The target is a type II toxin-antitoxin system HicB family antitoxin from Bacillaceae.

Target sequence, possibly a single domain: MNKDLNYYLSLDYTVIYKKVNEKNGKEYYYGKVSELDGCHTTADTLEELLSELEEVKRDYIEIKLEHGDPIPEPMKEDKVELNGKILGCE

Starting nanobody, numbered sequentially rather than by an antibody scheme: EVQLVESGGGLVQTGDSLRLSCAASGSTSGILAWAWFRQAPGKQRELVARVRRSGTTKYADFAKVRFTISRDTAKQTVYLQMSSLRPEDTAVYYCAVDDVDGEYWGQGTQVTVSS

Co-folded model of the target and the binder:
């Protein structure tokens, strides 16, 4: 069985994001793919963050495949916090 | 592991142009993005510009018109071309990369813009 880029892109990875408010009034979003250590970014809007994080995820997986490194797969937990992990409280 | 060395900083006058360079060495095949940050005395470090592996760029509002980030992949070097420099651009400029195995930072290069 050959797990290629399309296989990993079809998996339901967990996105965690947080709105950051700095003292100088600057606001932005930080987000990451929970299962993929090092797969993260920042952006000015949530829409931009989610779009850019997909780009980063693709590049991350491509690099891991090229290097022959293991790629973690998501393990979905039954506990879902609608205002915690998915909707931007962290 | 990635090592980053910035160069090209210095003392310039208002209105001048300056190009900063950042040479990357070591294991560079895992780099996801290249960025320039700056930090003025007493201020927080802030993003100036970022370019992703795909070529997508992002600029801070203050840099959108006057600064350009670019890469020379053959030399493993990222550049920041700065034009129409102002005294408020005075800062230490840092090169950084996001790699699949961590973040790496250069030691910084000083840019001082006199009035």
């Amino acid at each position: 069985m050959n797990k290629d880029l399309n296989y990993y892109l079809s998996l339901d990875y967990t996105v965690i994001y947080k709105k950051v408010n700095e003292k100088n009034g600057k606001e932005y979003y930080y987000g990451k793919v929970s299962e993929l250590d090092g797969c993260h970014t920042t952006a000015d809007t949530l829409e931009e963050l989610l779009s850019e994080l997909e780009e980063v995820k693709r590049d991350y997986i491509e690099i891991k495949l090229e290097h022959g490194d293991p790629i973690p797969e998501p393990m979905k937990e039954d506990k879902v916090e609608l205002n915690g992990k998915i909707l931007g409280c962290e | 592991e990635v090592q980053l060395v910035e160069s090209g900083g210095g003392l310039v006058q208002t209105g001048d142009s300056l190009r900063l360079s950042c040479a990357a060495s070591g294991s560079t095949s895992g780099i996801l993005a290249w960025a320039w940050f700056r930090q003025a005395p007493g201020k927080q470090r802030e993003l100036v510009a970022r370019v992703r592996r795909s070529g997508t760029t992002k600029y801070a509002d203050f840099a959108k018109v006057r600064f350009t980030i670019s890469r020379d992949t053959a030399k493993q070097t990222v550049y920041l071309q700065m034009s129409s420099l102002r005294p408020e651009d005075t800062a230490v400029y840092y090169c950084a990369v996001d790699d699949v195995d961590g973040e790496y930072w250069g030691q910084g290069t000083q840019v001082t813009v006199s009035s």

All structures and changes in binding described here are computed predictions, not measurements.

The first mutant, R52W, replaces a CDR2 arginine that forms a salt bridge with target Glu52, hydrogen-bonds to Thr41 and rests against Val56. Predicted binding is much weaker. The tryptophan contacts only Thr41, and salt bridges to target Lys26, Glu48 and Glu52 disappear elsewhere, suggesting that its bulk displaces neighbouring binder residues.

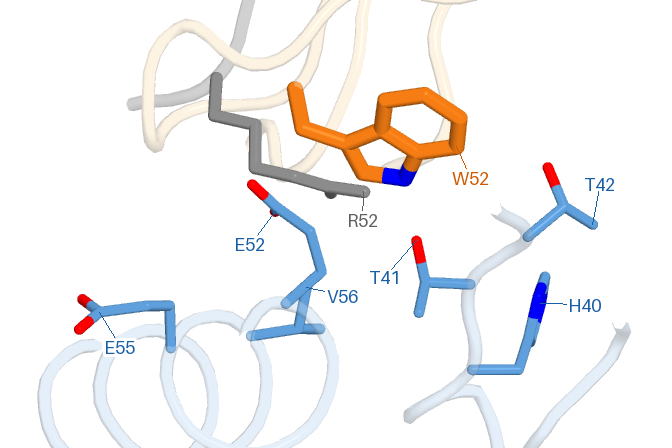
R52W near target Thr41, Glu52 and Val56, with the old side chain gray, the new one orange and target residues blue. The close-ups each come from a single predicted structure, whose polar contacts are dashed; the text goes by what most predictions agree on, which may be fewer bonds.

L32F alters a CDR1 leucine that lies against Asp59, Tyr60 and Ile63 of a target helix. The substitution is expected to hurt. Phenylalanine contacts Val56 instead, and CDR2 loses hydrogen bonds to target Thr41 and Glu55. The rigid ring probably fits this surface less well than branched leucine.

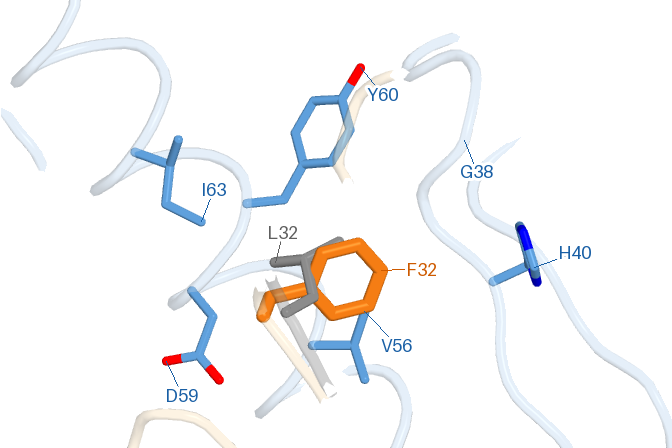
L32F with target Val56, Asp59, Tyr60 and Ile63.

G30K adds a side chain in CDR1, where glycine only grazes target Ile63 and His67. Predicted binding is essentially unchanged, and glycine is retained. Lysine leans on both residues and forms a salt bridge with target Asp69, but these contacts may merely offset the cost of ordering a flexible chain.

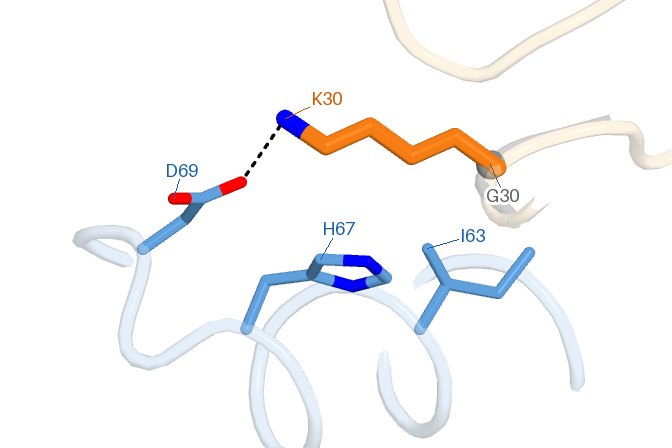
G30K with target Ile63, His67 and Asp69.

R52H returns to the arginine that contacts target Thr41, Glu52 and Val56. The modelled interface improves, making this the best design so far. Histidine hydrogen-bonds to target Glu52, although binder Lys58 loses its salt bridge to Glu48. The contacts alone do not explain the gain; a compact polar ring may fit more easily than arginine or tryptophan.

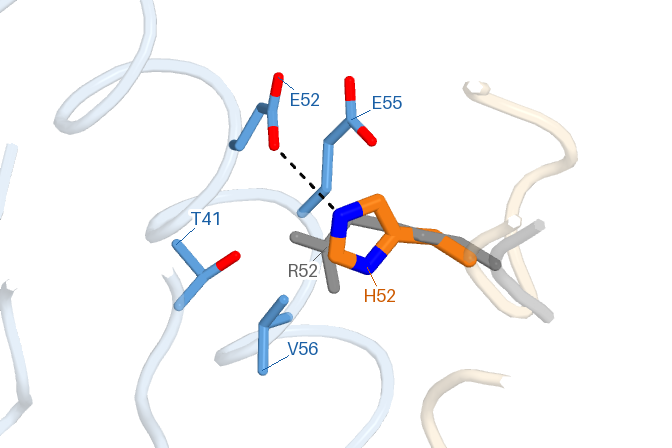
R52H with target Thr41, Glu52, Glu55 and Val56.

With His52 in place, K58R changes a CDR2 lysine whose remaining salt bridge is to target Asp44. This mutant is predicted to bind more tightly, and R52H/K58R becomes the best design so far. Arginine pairs with target Asp44, Glu48 and Glu52 and lies along Ala43 and Glu48, while binder Thr56 settles against Glu52. The broad guanidinium group probably spans this acidic cluster better than lysine's amine.

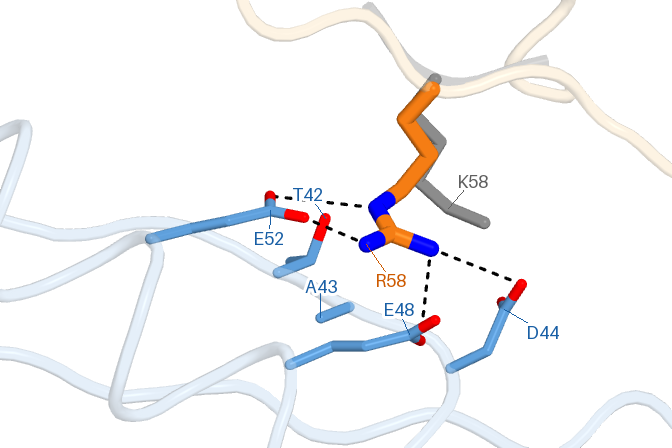
K58R with target Ala43, Asp44, Glu48 and Glu52.

S29P replaces the CDR1 serine that hydrogen-bonds to target His67. The modelled interface deteriorates sharply. Proline only brushes Ile63 and His67, and the salt bridge from framework Glu46 to target Lys26 is lost. Removing the hydroxyl and constraining the loop may both contribute.

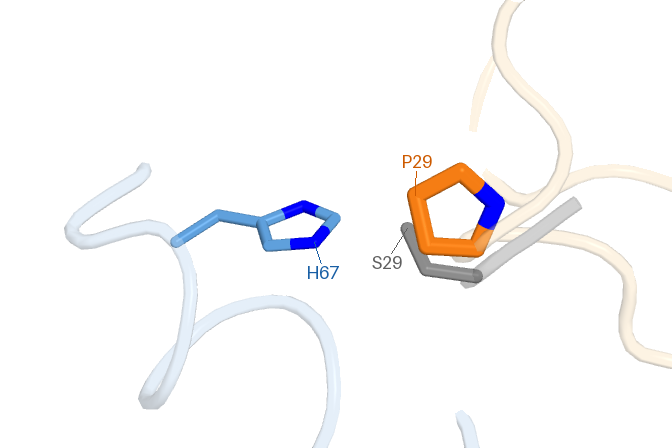
S29P beside target His67.

G30N revisits the binder glycine at the edge of target Ile63 and His67. Predicted binding is weaker. Asparagine gains a hydrogen bond to His67, but binder Glu46 separates from target Lys26. Since lysine is tolerated here, size alone is an unlikely cause; asparagine's bond may require a less favorable placement of the binder.

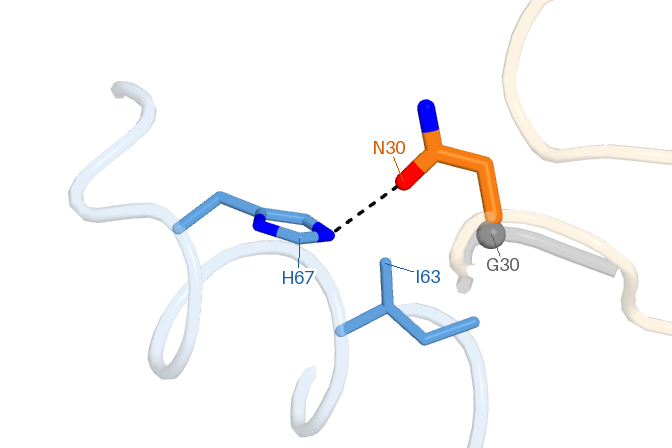
G30N with target Ile63 and His67.

In T56P, the CDR2 threonine being replaced touches target Glu52 and hydrogen-bonds to Glu55. The substitution is expected to hurt greatly. Proline makes no lasting target contact, binder Arg58 no longer lies along Glu48, and the bridge to target Lys26 breaks. Proline cannot donate a hydrogen bond and may also distort CDR2.

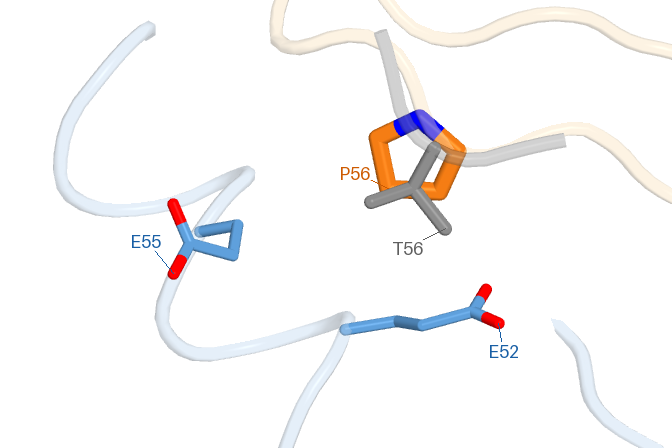
T56P with target Glu52 and Glu55.

R58Q puts a neutral amide in place of the binder arginine paired with target Asp44, Glu48 and Glu52. The mutant is predicted to bind far more weakly. Glutamine hydrogen-bonds to target Thr41, Glu52 and the Thr42 backbone, all partners that binder Arg50 loses, and binder Asp98 gains a bond to His40. These bonds apparently cannot replace a positive charge at the acidic cluster.

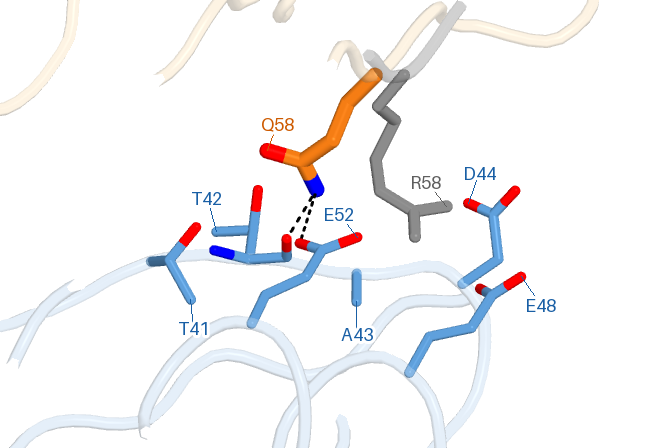
R58Q with target Thr41, Thr42, Asp44, Glu48 and Glu52.

R53Y changes a CDR2 arginine that rests on target Asp59 and Ile63. Predicted binding is much weaker. The complex cannot be modelled reliably, so no new contacts can be assigned. Arginine's flexible chain and its charge near an acidic helix may both matter, even without a salt bridge.

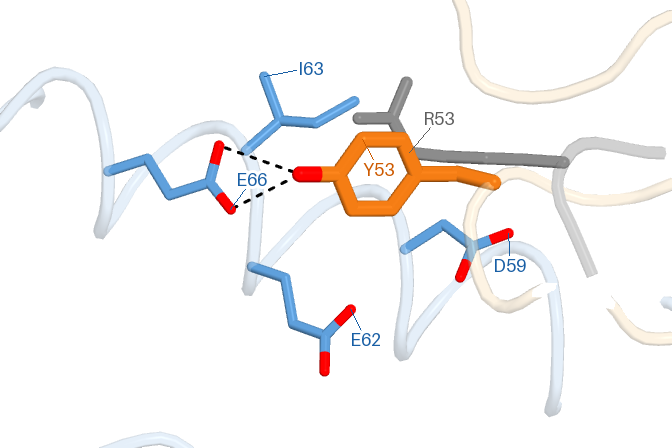
R53Y with target Asp59, Glu62, Ile63 and Glu66.

E103R reverses the charge of a CDR3 glutamate in marginal contact with target His40. The modelled interface deteriorates. Arginine finds no steady partner, binder Asp101 loses its salt bridge to target Lys64, and binder Arg58 lies less closely against Glu48. The effect is probably indirect, perhaps through a shift in CDR3.

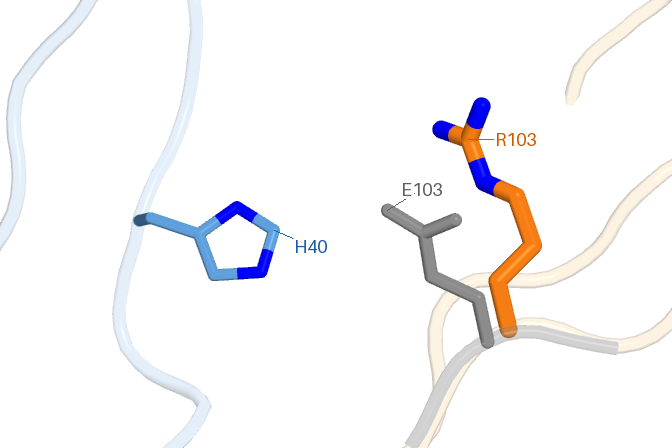
E103R beside target His40.

T56R offers a positive charge where the binder's threonine meets target Glu52 and Glu55. Predicted binding is far weaker. Arginine stays against Glu52 and forms a salt bridge with Glu55, but binder Asp101 approaches the like-charged target Asp69, and the Lys26 bridge and Arg58's packing against Glu48 are lost. The long side chain seems to be accommodated only by shifting the binder.

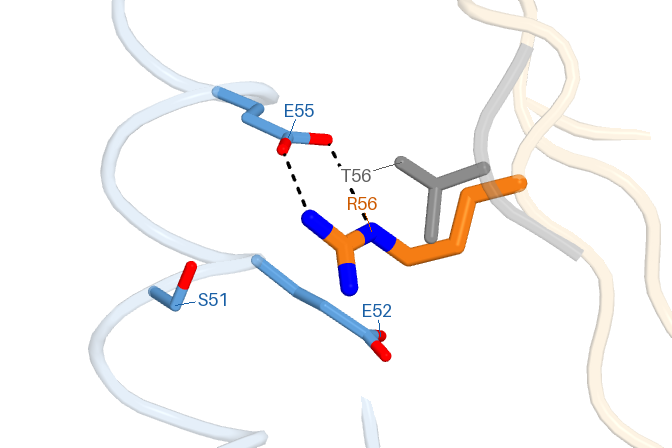
T56R with target Ser51, Glu52 and Glu55.

S29K lengthens and charges the binder residue that hydrogen-bonds to target His67. This is expected to hurt severely. No trustworthy binding arrangement emerges, leaving the cause uncertain. Together with proline, lysine suggests that this position favors a small hydroxyl side chain.

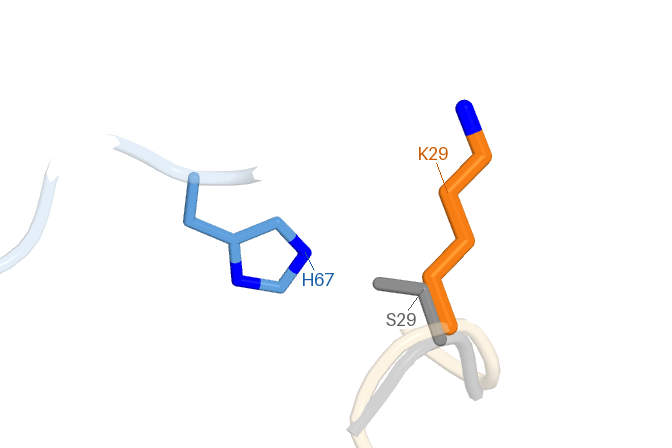
S29K beside target His67.

R58Y introduces a phenol ring in place of the binder arginine bridging target Asp44, Glu48 and Glu52. The modelled interface deteriorates markedly. Tyrosine lies against target Thr42 and Ala43, while binder Leu32 slides from Ile63 toward Gly38 and Val56. Without the charge, the binder appears to slip out of register.

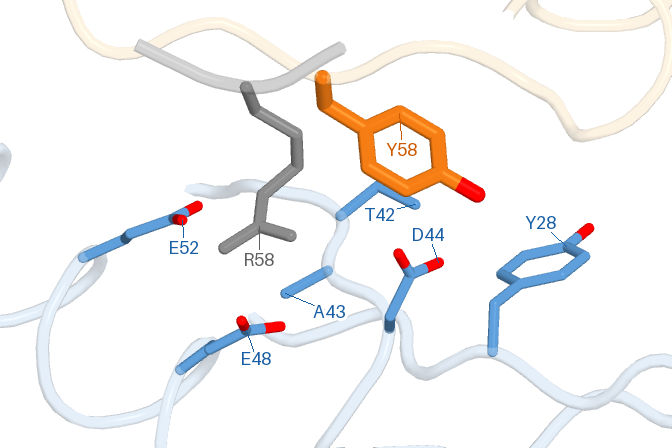
R58Y with target Thr42, Ala43, Asp44, Glu48 and Glu52.

R53H shortens the binder side chain that covers target Asp59 and Ile63. The mutant is predicted to bind much more weakly. As with tyrosine, its placement is too uncertain to interpret contacts. A largely neutral ring presumably supplies neither arginine's reach nor its charge.

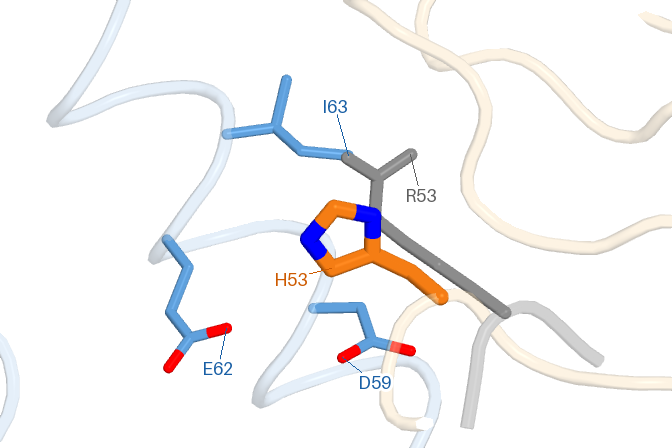
R53H with target Asp59, Glu62 and Ile63.

T56I keeps the branching of the binder threonine but removes the hydroxyl that bonds to target Glu55. Predicted binding is weaker. Isoleucine contacts Glu52 and Glu55 without a hydrogen bond, and binder Arg50 loses its salt bridge to Glu52. The penalty is smaller than for proline or arginine, consistent with both threonine's shape and its hydroxyl being useful.

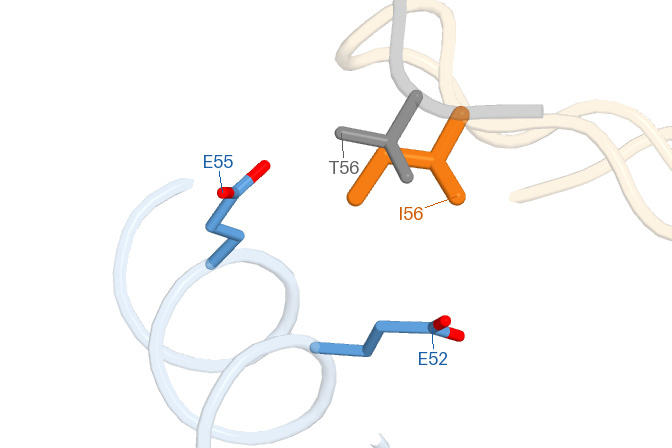
T56I with target Glu52 and Glu55.

R58F places a nonpolar ring where the binder's arginine engages target Asp44, Glu48 and Glu52. The substitution is expected to hurt substantially. Phenylalanine nestles against target Tyr28, Thr42 and Ala43, and binder His52 and Asp61 gain hydrogen bonds, but the contact with target Ile63 from Leu32 and the bridges from Glu46 and Arg50 are lost. As with glutamine and tyrosine, the missing charge is the likely cause.

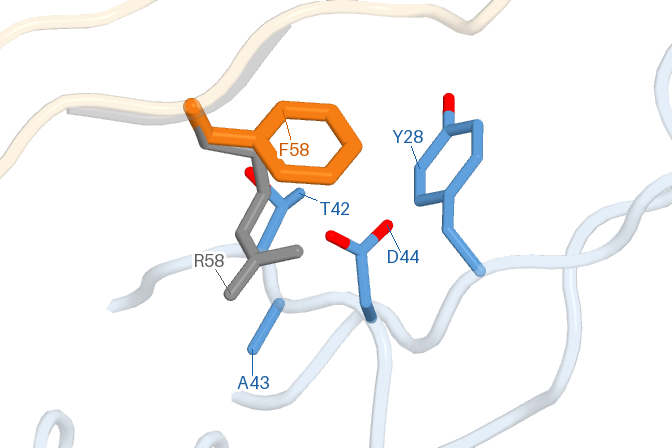
R58F with target Tyr28, Thr42, Ala43 and Asp44, the old binder laid onto the new pose.

The best design overall is R52H/K58R, which has a confidently modelled interface and is predicted to bind more tightly than the starting nanobody.

Final sequence: EVQLVESGGGLVQTGDSLRLSCAASGSTSGILAWAWFRQAPGKQRELVARVHRSGTTRYADFAKVRFTISRDTAKQTVYLQMSSLRPEDTAVYYCAVDDVDGEYWGQGTQVTVSS

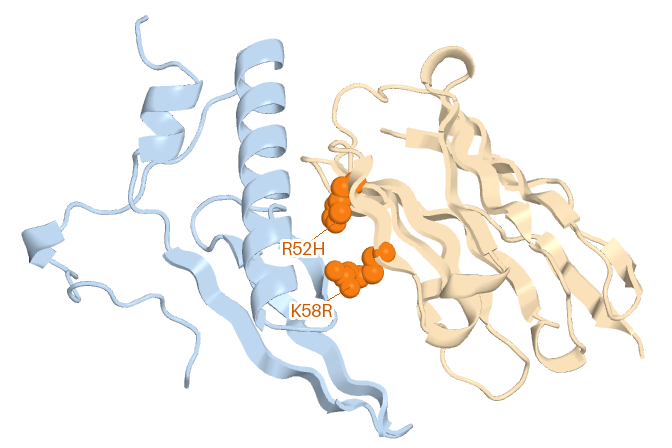
The final complex, with the target pale blue, the binder pale orange and side chains that differ from the start as orange spheres.

The predictions favor a binder whose CDR2 meets the target's acidic face with well-placed positive and polar groups. Arginine at binder position 58 serves Asp44, Glu48 and Glu52, supported by Arg50 at Thr41, Thr42 and Glu52. Position 52 favors compact histidine, while the hydroxyls of Ser54 and Thr56 suit target Glu55. Further along the helix, binder Leu32, Arg53 and Val100 cover the patch around target Tyr60 and Ile63, and small, polar Ser29 meets His67. Binder Glu46 and Asp101 pair with target Lys26 and Lys64.

The models disfavor tryptophan at binder position 52, the rings tried at 32 and 53, neutral residues at 58, proline at 29 or 56, asparagine at 30 and isoleucine at 56. Although the surface is acidic, added positive charge is predicted to hurt at 29, 56 and 103 and to make no difference at 30. Charge appears useful where it reaches a partner without disturbing the surrounding contacts.